Fitting a Helical Minibinder to a Bacteroidota Toxin

A surface that mixes oily and charged groups asks two things of a binder: to cover the nonpolar side chains closely, and to give partners to the polar groups it takes away from water. The site considered here, on a toxin from Bacteroidota, is such a surface, with aromatic, aliphatic, acidic and basic residues spread over helices and a strand.

The target sequence, which may be one domain of the toxin, is: MAKIVFTNKAKQDLQQIWNYTYDTWSEKQADKYFEDIIARCNNLEYNFERGKDYSKLIPNLKGVKCNRHIIFYRILAQQVIEIARILHEEMDIENHLIN

The starting design, a minibinder of 94 residues, is: MSLAEELKEYRKVMKKLVKRLMKKYPPGSAVHTLLSDQMNDMNQADQNEQAFLYSAAQYGGYNSAYIFAFLDDEDDPDEAEARRRYRRLRRRLQ

Folding the sequences together gives this model.
């Protein structure tokens, strides 16, 4: 079974997504949108190989789309999946991944 | 009630919820990992409240309430209390 962990930046991304959705839409929409993102993270245990290859930007980086966001992750060990960032699809992905 | 006291009471009910939720989700899952990290953050806040208040005021991340997405019993009085306290804190800090 794969262990899923989050970088500090990914946790900050999650906090920002929650706060933005809460302030823009509602508490219920923040709950639903967040639950969808985390459910997609859990599914990586079963399909982590199918992500889009972003290794040209950062070595070993993959990404999967969920709603309007892209979940960036890498495989650290044979059973450890690290969620590196969760960025809105309209962002300058390259710029935000570096910083 | 002071902001520090409000945050402390909020953390008390959140710890109760997080402990219960951690029993529902397998270790190593995304949910369990986030819950464990949240518990660690709240324990650090109990020991260093000034640093926590400074971070909350400066970055607008005074309490990530995203664990609310994992709650599924609206009739649970602890869930209702946590949401009420969070809404009050959010209004006070904005």
């Amino acid at each position: 079974m794969a262990k899923i962990v989050f970088t500090n930046k990914a946790k900050q991304d999650l906090q920002q997504i929650w706060n933005y959705t809460y302030d823009t839409w509602s508490e219920k929409q923040a709950d639903k949108y967040f639950e969808d993102i985390i459910a997609r993270c859990n599914n990586l245990e079963y399909n982590f190989e199918r992500g889009k290859d972003y290794s040209k930007l950062i070595p070993n980086l993959k990404g999967v789309k969920c709603n309007r966001h892209i979940i960036f992750y890498r495989i650290l060990a044979q059973q450890v999946i690290e969620i590196a960032r969760i960025l809105h699809e309209e962002m300058d992905i390259e710029n935000h991944l570096i910083n | 009630m002071s902001l520090a006291e409000e945050l402390k009471e909020y953390r008390k009910v959140m710890k109760k919820l997080v402990k219960r939720l951690m029993k529902k989700y397998p270790p190593g899952s995304a949910v369990h990992t986030l819950l464990s990290d949240q518990m660690n953050d709240m324990n650090q806040a109990d020991q260093n409240e000034q640093a926590f208040l400074y971070s909350a005021a400066q970055y607008g991340g005074y309490n990530s309430a995203y664990i609310f997405a994992f709650l599924d019993d609206e009739d649970d009085p602890d869930e209702a209390e946590a949401r009420r306290r969070y809404r009050r804190l959010r209004r006070r800090l904005q």

All structures and effects on binding are computed estimates, and none has been tested by experiment. Each trial makes one or more replacements in the best binder so far, called the parent, and is compared with it.

The first trial puts serine in place of Val31, a residue of the binder's helix 2 that only grazes the target's Ile38 and Asn42. The variant is predicted to bind better and becomes the parent. Ser31 forms a hydrogen bond with Asn42, and the neighboring Ala30 now reaches the target's Cys41. A hydroxyl probably suits the nearby amide better than a loosely packed valine does.

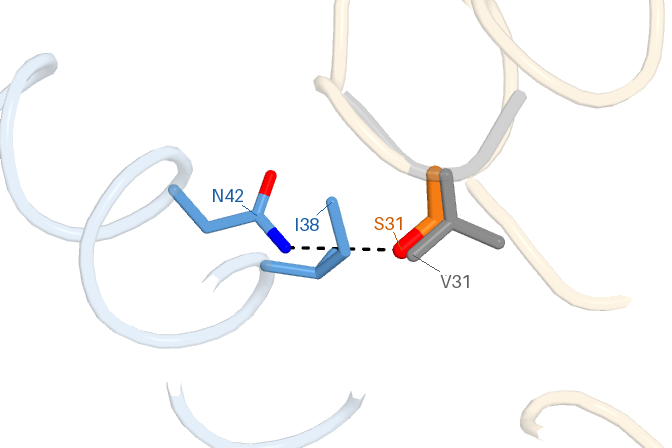
Serine (orange) in place of Val31 (gray), with the target's Ile38 and Asn42 in blue. Here and below, any dashes link polar atoms that lie close in one sampled model; the description keeps to bonds found in a majority of the models.

Next comes tryptophan in place of Ala30, which rests against the target's Ile4, Phe6 and Cys41 and bonds to Asn42 through its backbone. The result is a large predicted loss, and the parent stays. Trp30 adds contacts with the target's Ile38 and Glu45, but the binder's Gly28 and Thr33 lose their hydrogen bonds to the Ile4 backbone, and Ser31 loses its bond to Asn42. The bulky ring seems to push its neighbors off their partners.

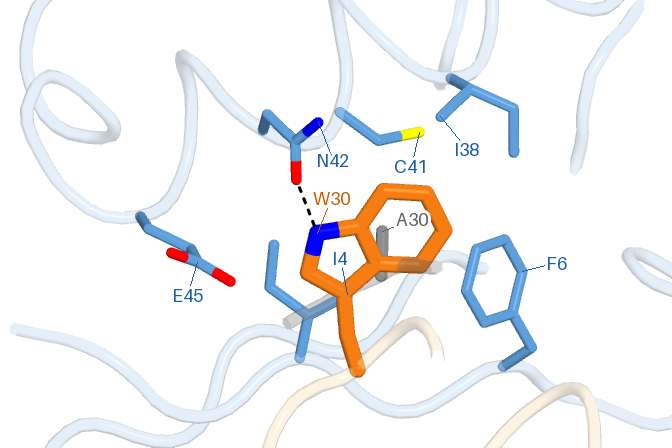
Tryptophan in place of Ala30, with the target's Ile4, Phe6, Ile38, Cys41, Asn42 and Glu45.

Serine in place of Ala30 is a much smaller change against the same target residues. This variant is predicted to bind far worse and is set aside. Ser30 gains a side-chain hydrogen bond to Asn42, but contact with Cys41 and the bond from Ser31 both disappear. Taken with the tryptophan result, this suggests that the position needs a residue both small and nonpolar.

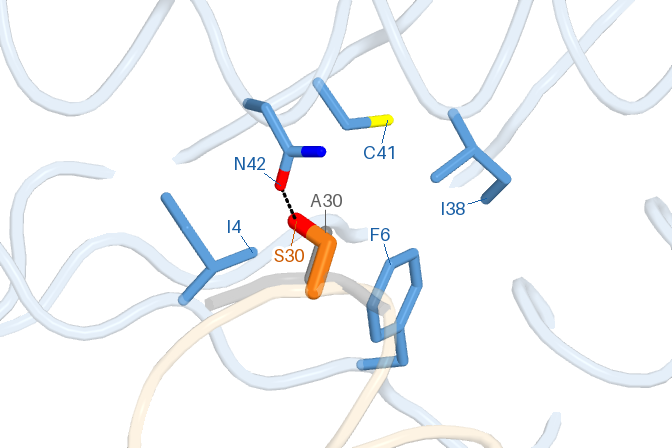
Serine in place of Ala30, with the target's Ile4, Phe6, Ile38, Cys41 and Asn42.

The fourth trial combines glutamate in place of Asp41 in helix 2 with valine in place of Gly61 and proline in place of Tyr66 in helix 3. Of the old residues, only Tyr66 has steady contacts, lying against the target's Leu14, Gln15, Trp18 and Phe34. The set is predicted to be beneficial, and all three enter the parent. Pro66 keeps Gln15 and Phe34, while Glu41 and Val61 have no steady partners. The binder's Tyr62 now packs against the target's Asn19 and makes a backbone hydrogen bond to it. Helix 3 may sit more favorably, but no one replacement can be credited.

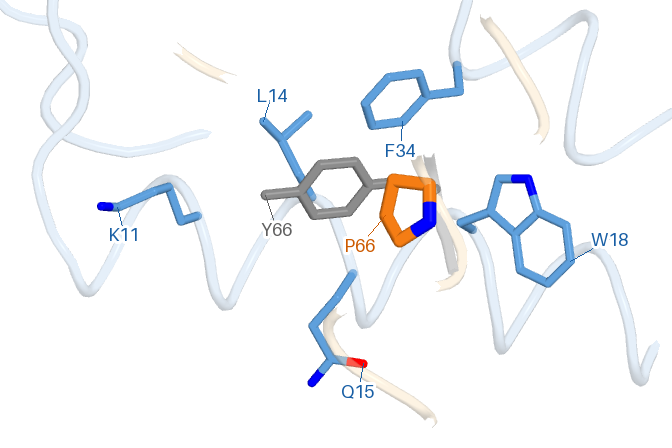
Proline in place of Tyr66, with the target's Lys11, Leu14, Gln15, Trp18 and Phe34.

Glutamine in place of Ala51 alters a binder loop residue with no steady hold on the target. The variant underperforms in silico and is dropped. Gln51 finds no partner either, so the contacts do not explain the loss.

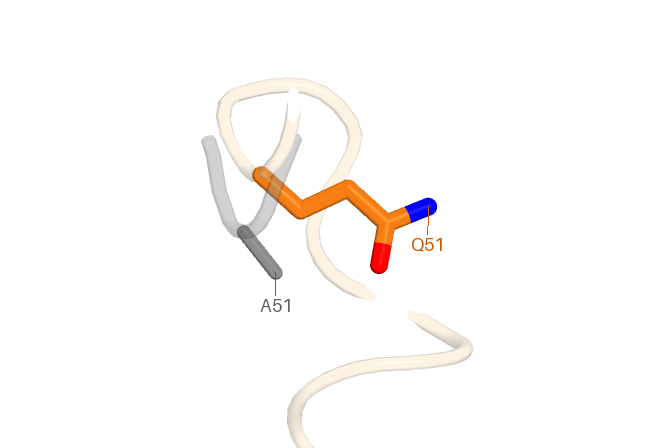
Glutamine in place of Ala51, with no target residue near enough to be drawn.

In the same loop, proline is tried in place of Gln50, which also lacks steady target contacts. The replacement is predicted to be neutral and is not kept. Pro50 stays clear of the target, and the loop apparently accepts its rigid backbone.

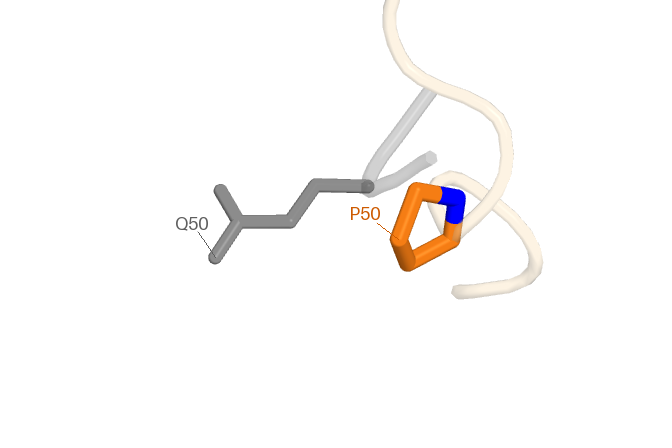
Proline in place of Gln50, with no target residue near enough to be drawn.

The seventh trial moves to helix 4, with serine in place of Arg87, which forms a salt bridge with the target's Glu27. A large predicted loss leaves the parent unchanged. Ser87 merely brushes the target's Tyr22. It has neither the length nor the charge to pair with Glu27, which probably accounts for the result.

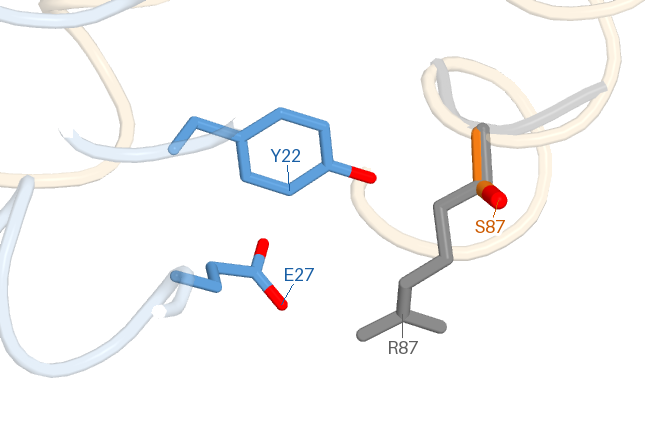
Serine in place of Arg87, with the target's Tyr22 and Glu27.

Glutamine in place of Leu34 changes a helix 2 residue that nestles among the target's Phe6, Lys11, Leu14 and Ile38. The variant is predicted to bind far worse and is discarded. The model gives no reliable placement for it, so its new contacts cannot be described. A plausible cause is the cost of burying an amide among mostly nonpolar side chains.

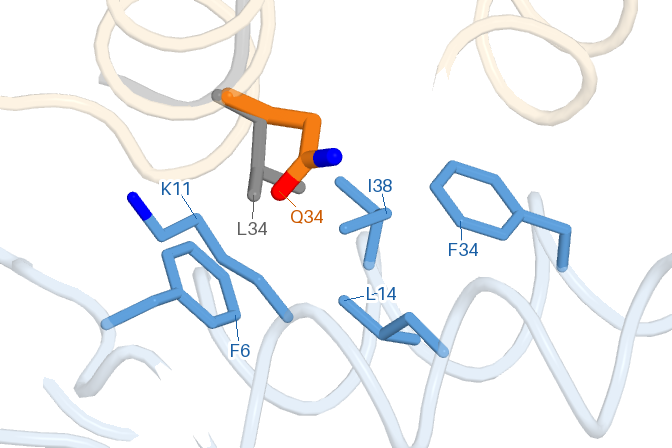
Glutamine in place of Leu34, with the target's Phe6, Lys11, Leu14, Phe34 and Ile38.

The ninth trial puts glycine in place of Ala65, whose methyl group lies against the target's Trp18 from helix 3. It outperforms the parent in silico and takes its place. Gly65 hardly meets Trp18, and the binder's Phe68 loses contact with that ring, while its Asn63 comes to rest on the target's Gln15. Removing the methyl may let the helix settle differently, although the contacts offer no clear explanation for the gain.

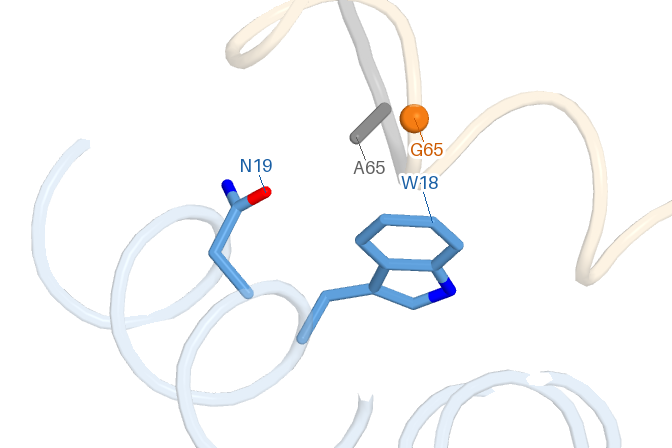
Glycine in place of Ala65, with the target's Trp18 and Asn19.

The tenth trial brings together asparagine in place of Asp37, tyrosine in place of Phe70 and alanine in place of Arg90. In the parent, Asp37 forms a salt bridge with the target's Lys11, and Phe70 covers its Phe34 and Ile38. Arg90 bonds to the target's Asn19, lies on Tyr22 and pairs with Asp23. The combination is predicted to be strongly deleterious and is rejected. Asn37 barely reaches Lys11, Tyr70 keeps only Phe34, and Ala90 has no steady partner. The lost charge pairs and packing could all contribute, in shares that this trial cannot separate.

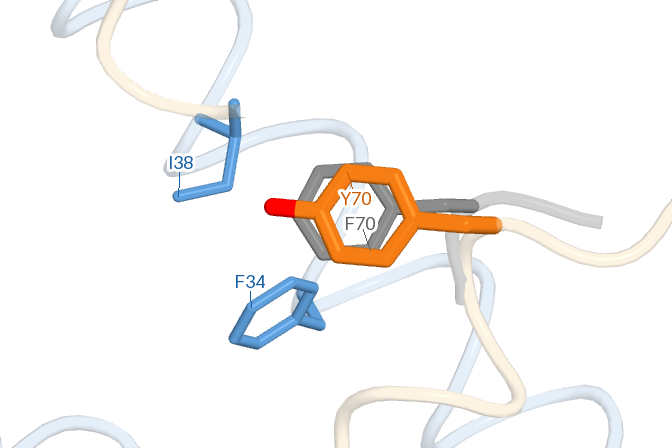
Tyrosine in place of Phe70, with the target's Phe34 and Ile38.

Another set has glutamate in place of Pro26, asparagine in place of Tyr62 and lysine in place of Gly65. Pro26 is a loop residue without steady target contacts, Tyr62 engages the target's Asn19, and Gly65 skims its Trp18. This design underperforms by a wide margin in silico, so the parent stands. Lys65 lies against Trp18 and bonds to Asn19, but Asn62 gives up Asn19, Glu26 finds no partner, and the binder's Asn63, Pro66 and Ala69 each lose an interaction. Helix 3 may be displaced, though the responsible replacement is unknown.

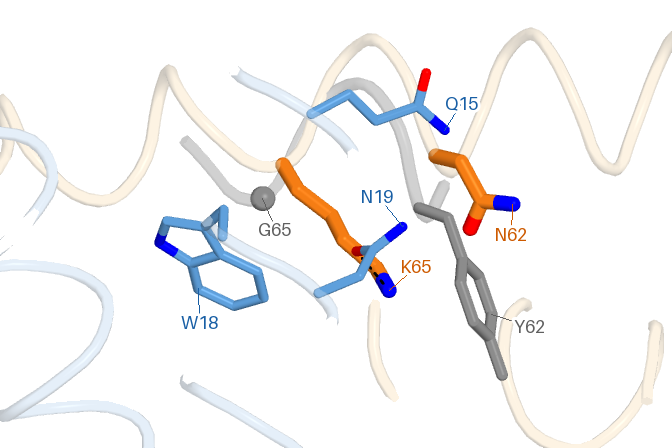
Lysine in place of Gly65 and asparagine in place of Tyr62, with the target's Gln15, Trp18 and Asn19.

The twelfth trial uses tryptophan in place of Leu34, leucine in place of Asn63 and lysine in place of Arg83. Leu34 occupies the patch around the target's Phe6 and Leu14, Asn63 touches its Gln15, and Arg83, in helix 4, forms salt bridges with its Glu27 and Asp31. The outcome is a large predicted loss, and none is retained. Trp34 reaches the target's Gln15 and Phe34 but leaves Ile38, as does the binder's Phe70. Leu63 stays on Gln15, while Lys83 loses both salt bridges despite its charge. Crowding by the ring and the shorter reach of lysine are both possible causes.

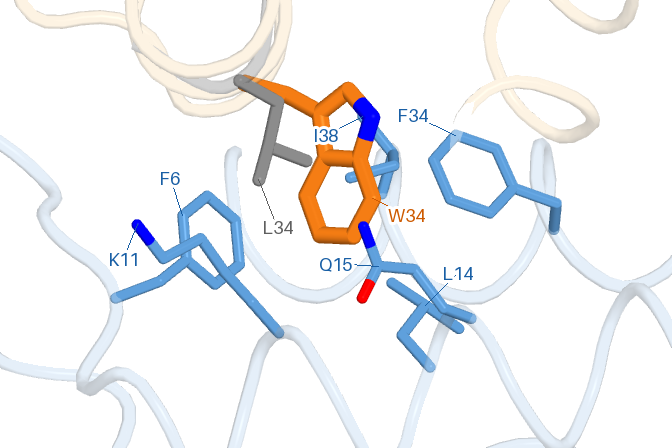
Tryptophan in place of Leu34, with the target's Phe6, Lys11, Leu14, Gln15, Phe34 and Ile38.

The next trial restores alanine in place of Gly65 and tyrosine in place of Pro66, and adds phenylalanine in place of Tyr86 in helix 4. All three old residues border the target's Trp18, with Pro66 also on Gln15 and Phe34, and Tyr86 on Tyr22. The set is predicted to be neutral and is not adopted. Ala65 packs against Trp18, Tyr66 extends to the target's Leu14, and Phe86 keeps the aromatic contacts of tyrosine. This region seems to accept more than one arrangement, although opposing effects could be canceling.

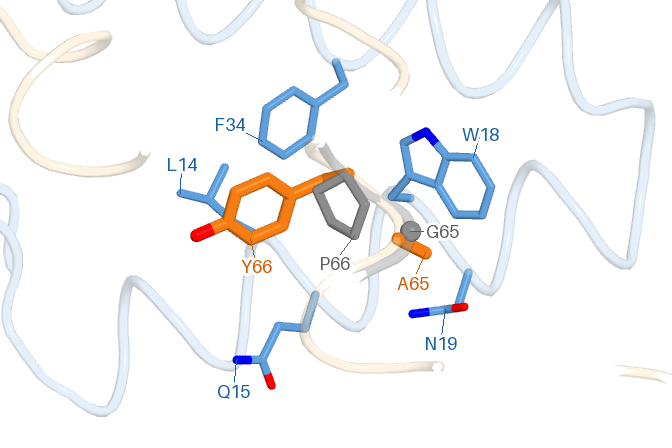
Tyrosine in place of Pro66 and alanine in place of Gly65, with the target's Leu14, Gln15, Trp18, Asn19 and Phe34.

Glutamine in place of Arg83 is a single change at the residue that pairs with the target's Glu27 and Asp31. The variant is predicted to bind far worse, and arginine stays. Gln83 manages a hydrogen bond to Glu27, but the binder's Ala69 loses its backbone bond to Asp31 and its Phe70 leaves the target's Ile38. Since lysine also lost the salt bridges, the site probably favors the long reach and broad guanidinium group of arginine as well as its charge.

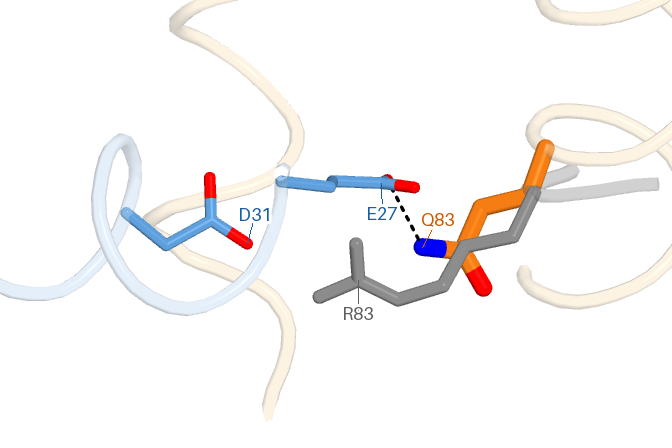
Glutamine in place of Arg83, with the target's Glu27 and Asp31.

Tyrosine in place of Pro66 is now tried alone, where proline lies against the target's Gln15, Trp18 and Phe34. Predicted binding is essentially unchanged, and the parent keeps proline. Tyr66 covers the same residues, so either ring appears adequate. At least beside Gly65, proline offers no clear advantage, which cautions against crediting it with the gain in the fourth trial.

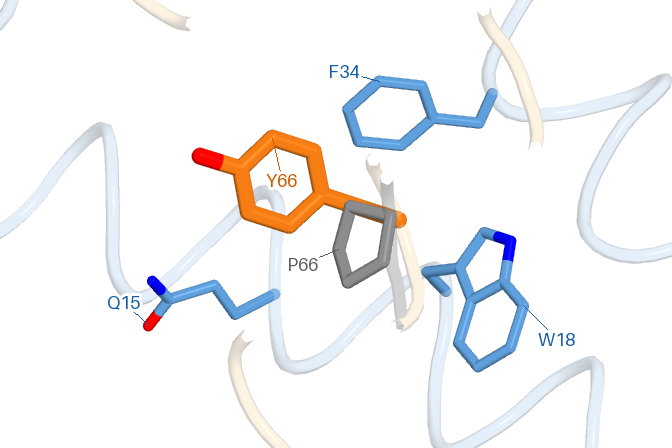
Tyrosine in place of Pro66, with the target's Gln15, Trp18 and Phe34.

Glutamate in place of Asp37 lengthens the helix 2 side chain that pairs with the target's Lys11. The replacement is predicted to be deleterious and is not carried forward. Glu37 barely contacts the lysine, much as Asn37 did. The salt bridge seems to depend on geometry as well as charge.

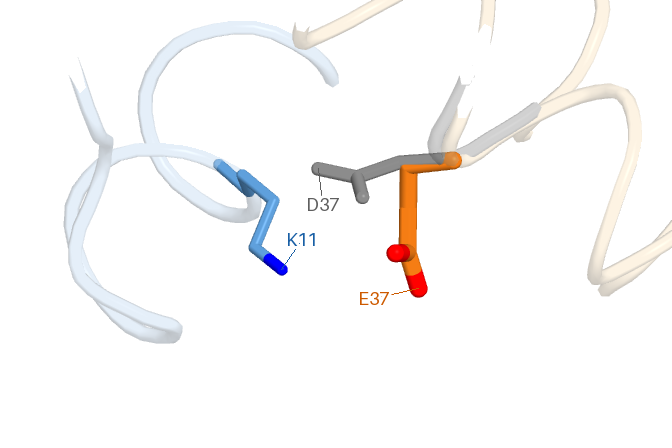
Glutamate in place of Asp37, with the target's Lys11.

Valine is then put in place of Gly28, a loop residue joined backbone to backbone with the target's Ile4 by a hydrogen bond. The variant underperforms in silico, and glycine remains. Val28 keeps the bond and adds packing against the target's Met1 and Lys3, so the contacts do not account for the loss. The loop may need a conformation that glycine adopts more easily.

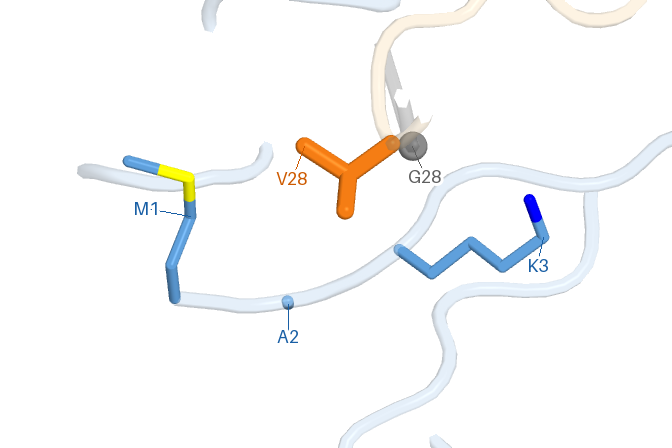
Valine in place of Gly28, with the target's Met1, Ala2 and Lys3.

Asparagine in place of Ala69 changes a helix 3 residue that lies against the target's Asp31 and Phe34 and bonds to Asp31 through its backbone. A large predicted loss follows, and the parent is kept. Asn69 touches Phe34 and Glu35 but lets go of Asp31, and the binder's Phe70 loses both Phe34 and Ile38. The larger, polar side chain probably disturbs a close fit between the helices.

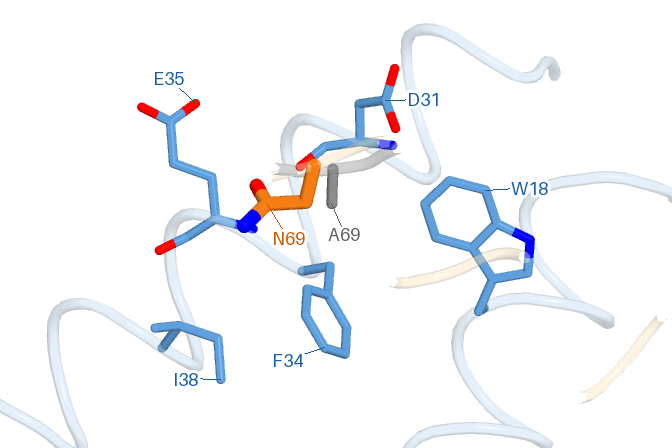
Asparagine in place of Ala69, with the target's Trp18, Asp31, Phe34, Glu35 and Ile38.

The best design overall is the one from the ninth trial, carrying Ser31, Glu41, Val61, Gly65 and Pro66. It is predicted to bind far better than the starting design, and its interface is modeled with confidence.

Its sequence is: MSLAEELKEYRKVMKKLVKRLMKKYPPGSASHTLLSDQMNEMNQADQNEQAFLYSAAQYGVYNSGPIFAFLDDEDDPDEAEARRRYRRLRRRLQ

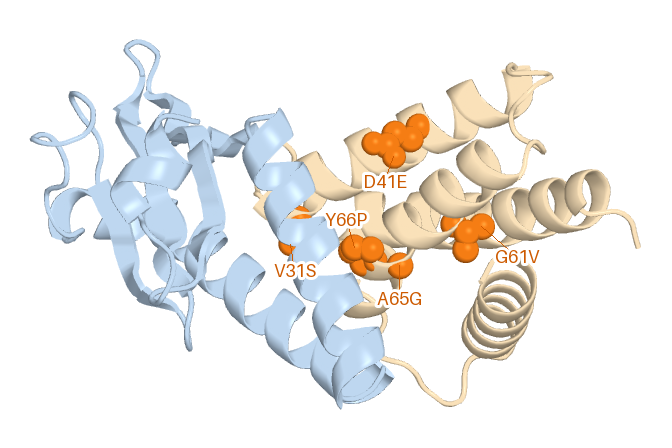
The final complex, with the target in pale blue, the binder in pale orange and the side chains that differ from the start as orange spheres.

Against this target, the predictions favor a closely fitted nonpolar center. The binder's Leu34 fills the patch formed by the target's Phe6, Leu14 and Ile38, and its Phe70 covers the target's Phe34 and Ile38, although Phe70 is never varied alone. Binder positions 30 and 69 favor small, nonpolar alanine. Glycine is preferred at 28, and at 65 when proline follows it, while position 66 accepts proline or tyrosine.

Around that center, the predictions favor polar side chains of the right length: Ser31 for the target's Asn42, Asp37 for its Lys11, and Arg83 and Arg87 for the acidic patch at its Glu27 and Asp31. The binder's Arg90 also pairs with the target's Asp23, though its separate contribution is untested. The changes to avoid are polar groups in the nonpolar center, added bulk where alanine fits tightly, and replacements that break a salt bridge, even when they keep the charge.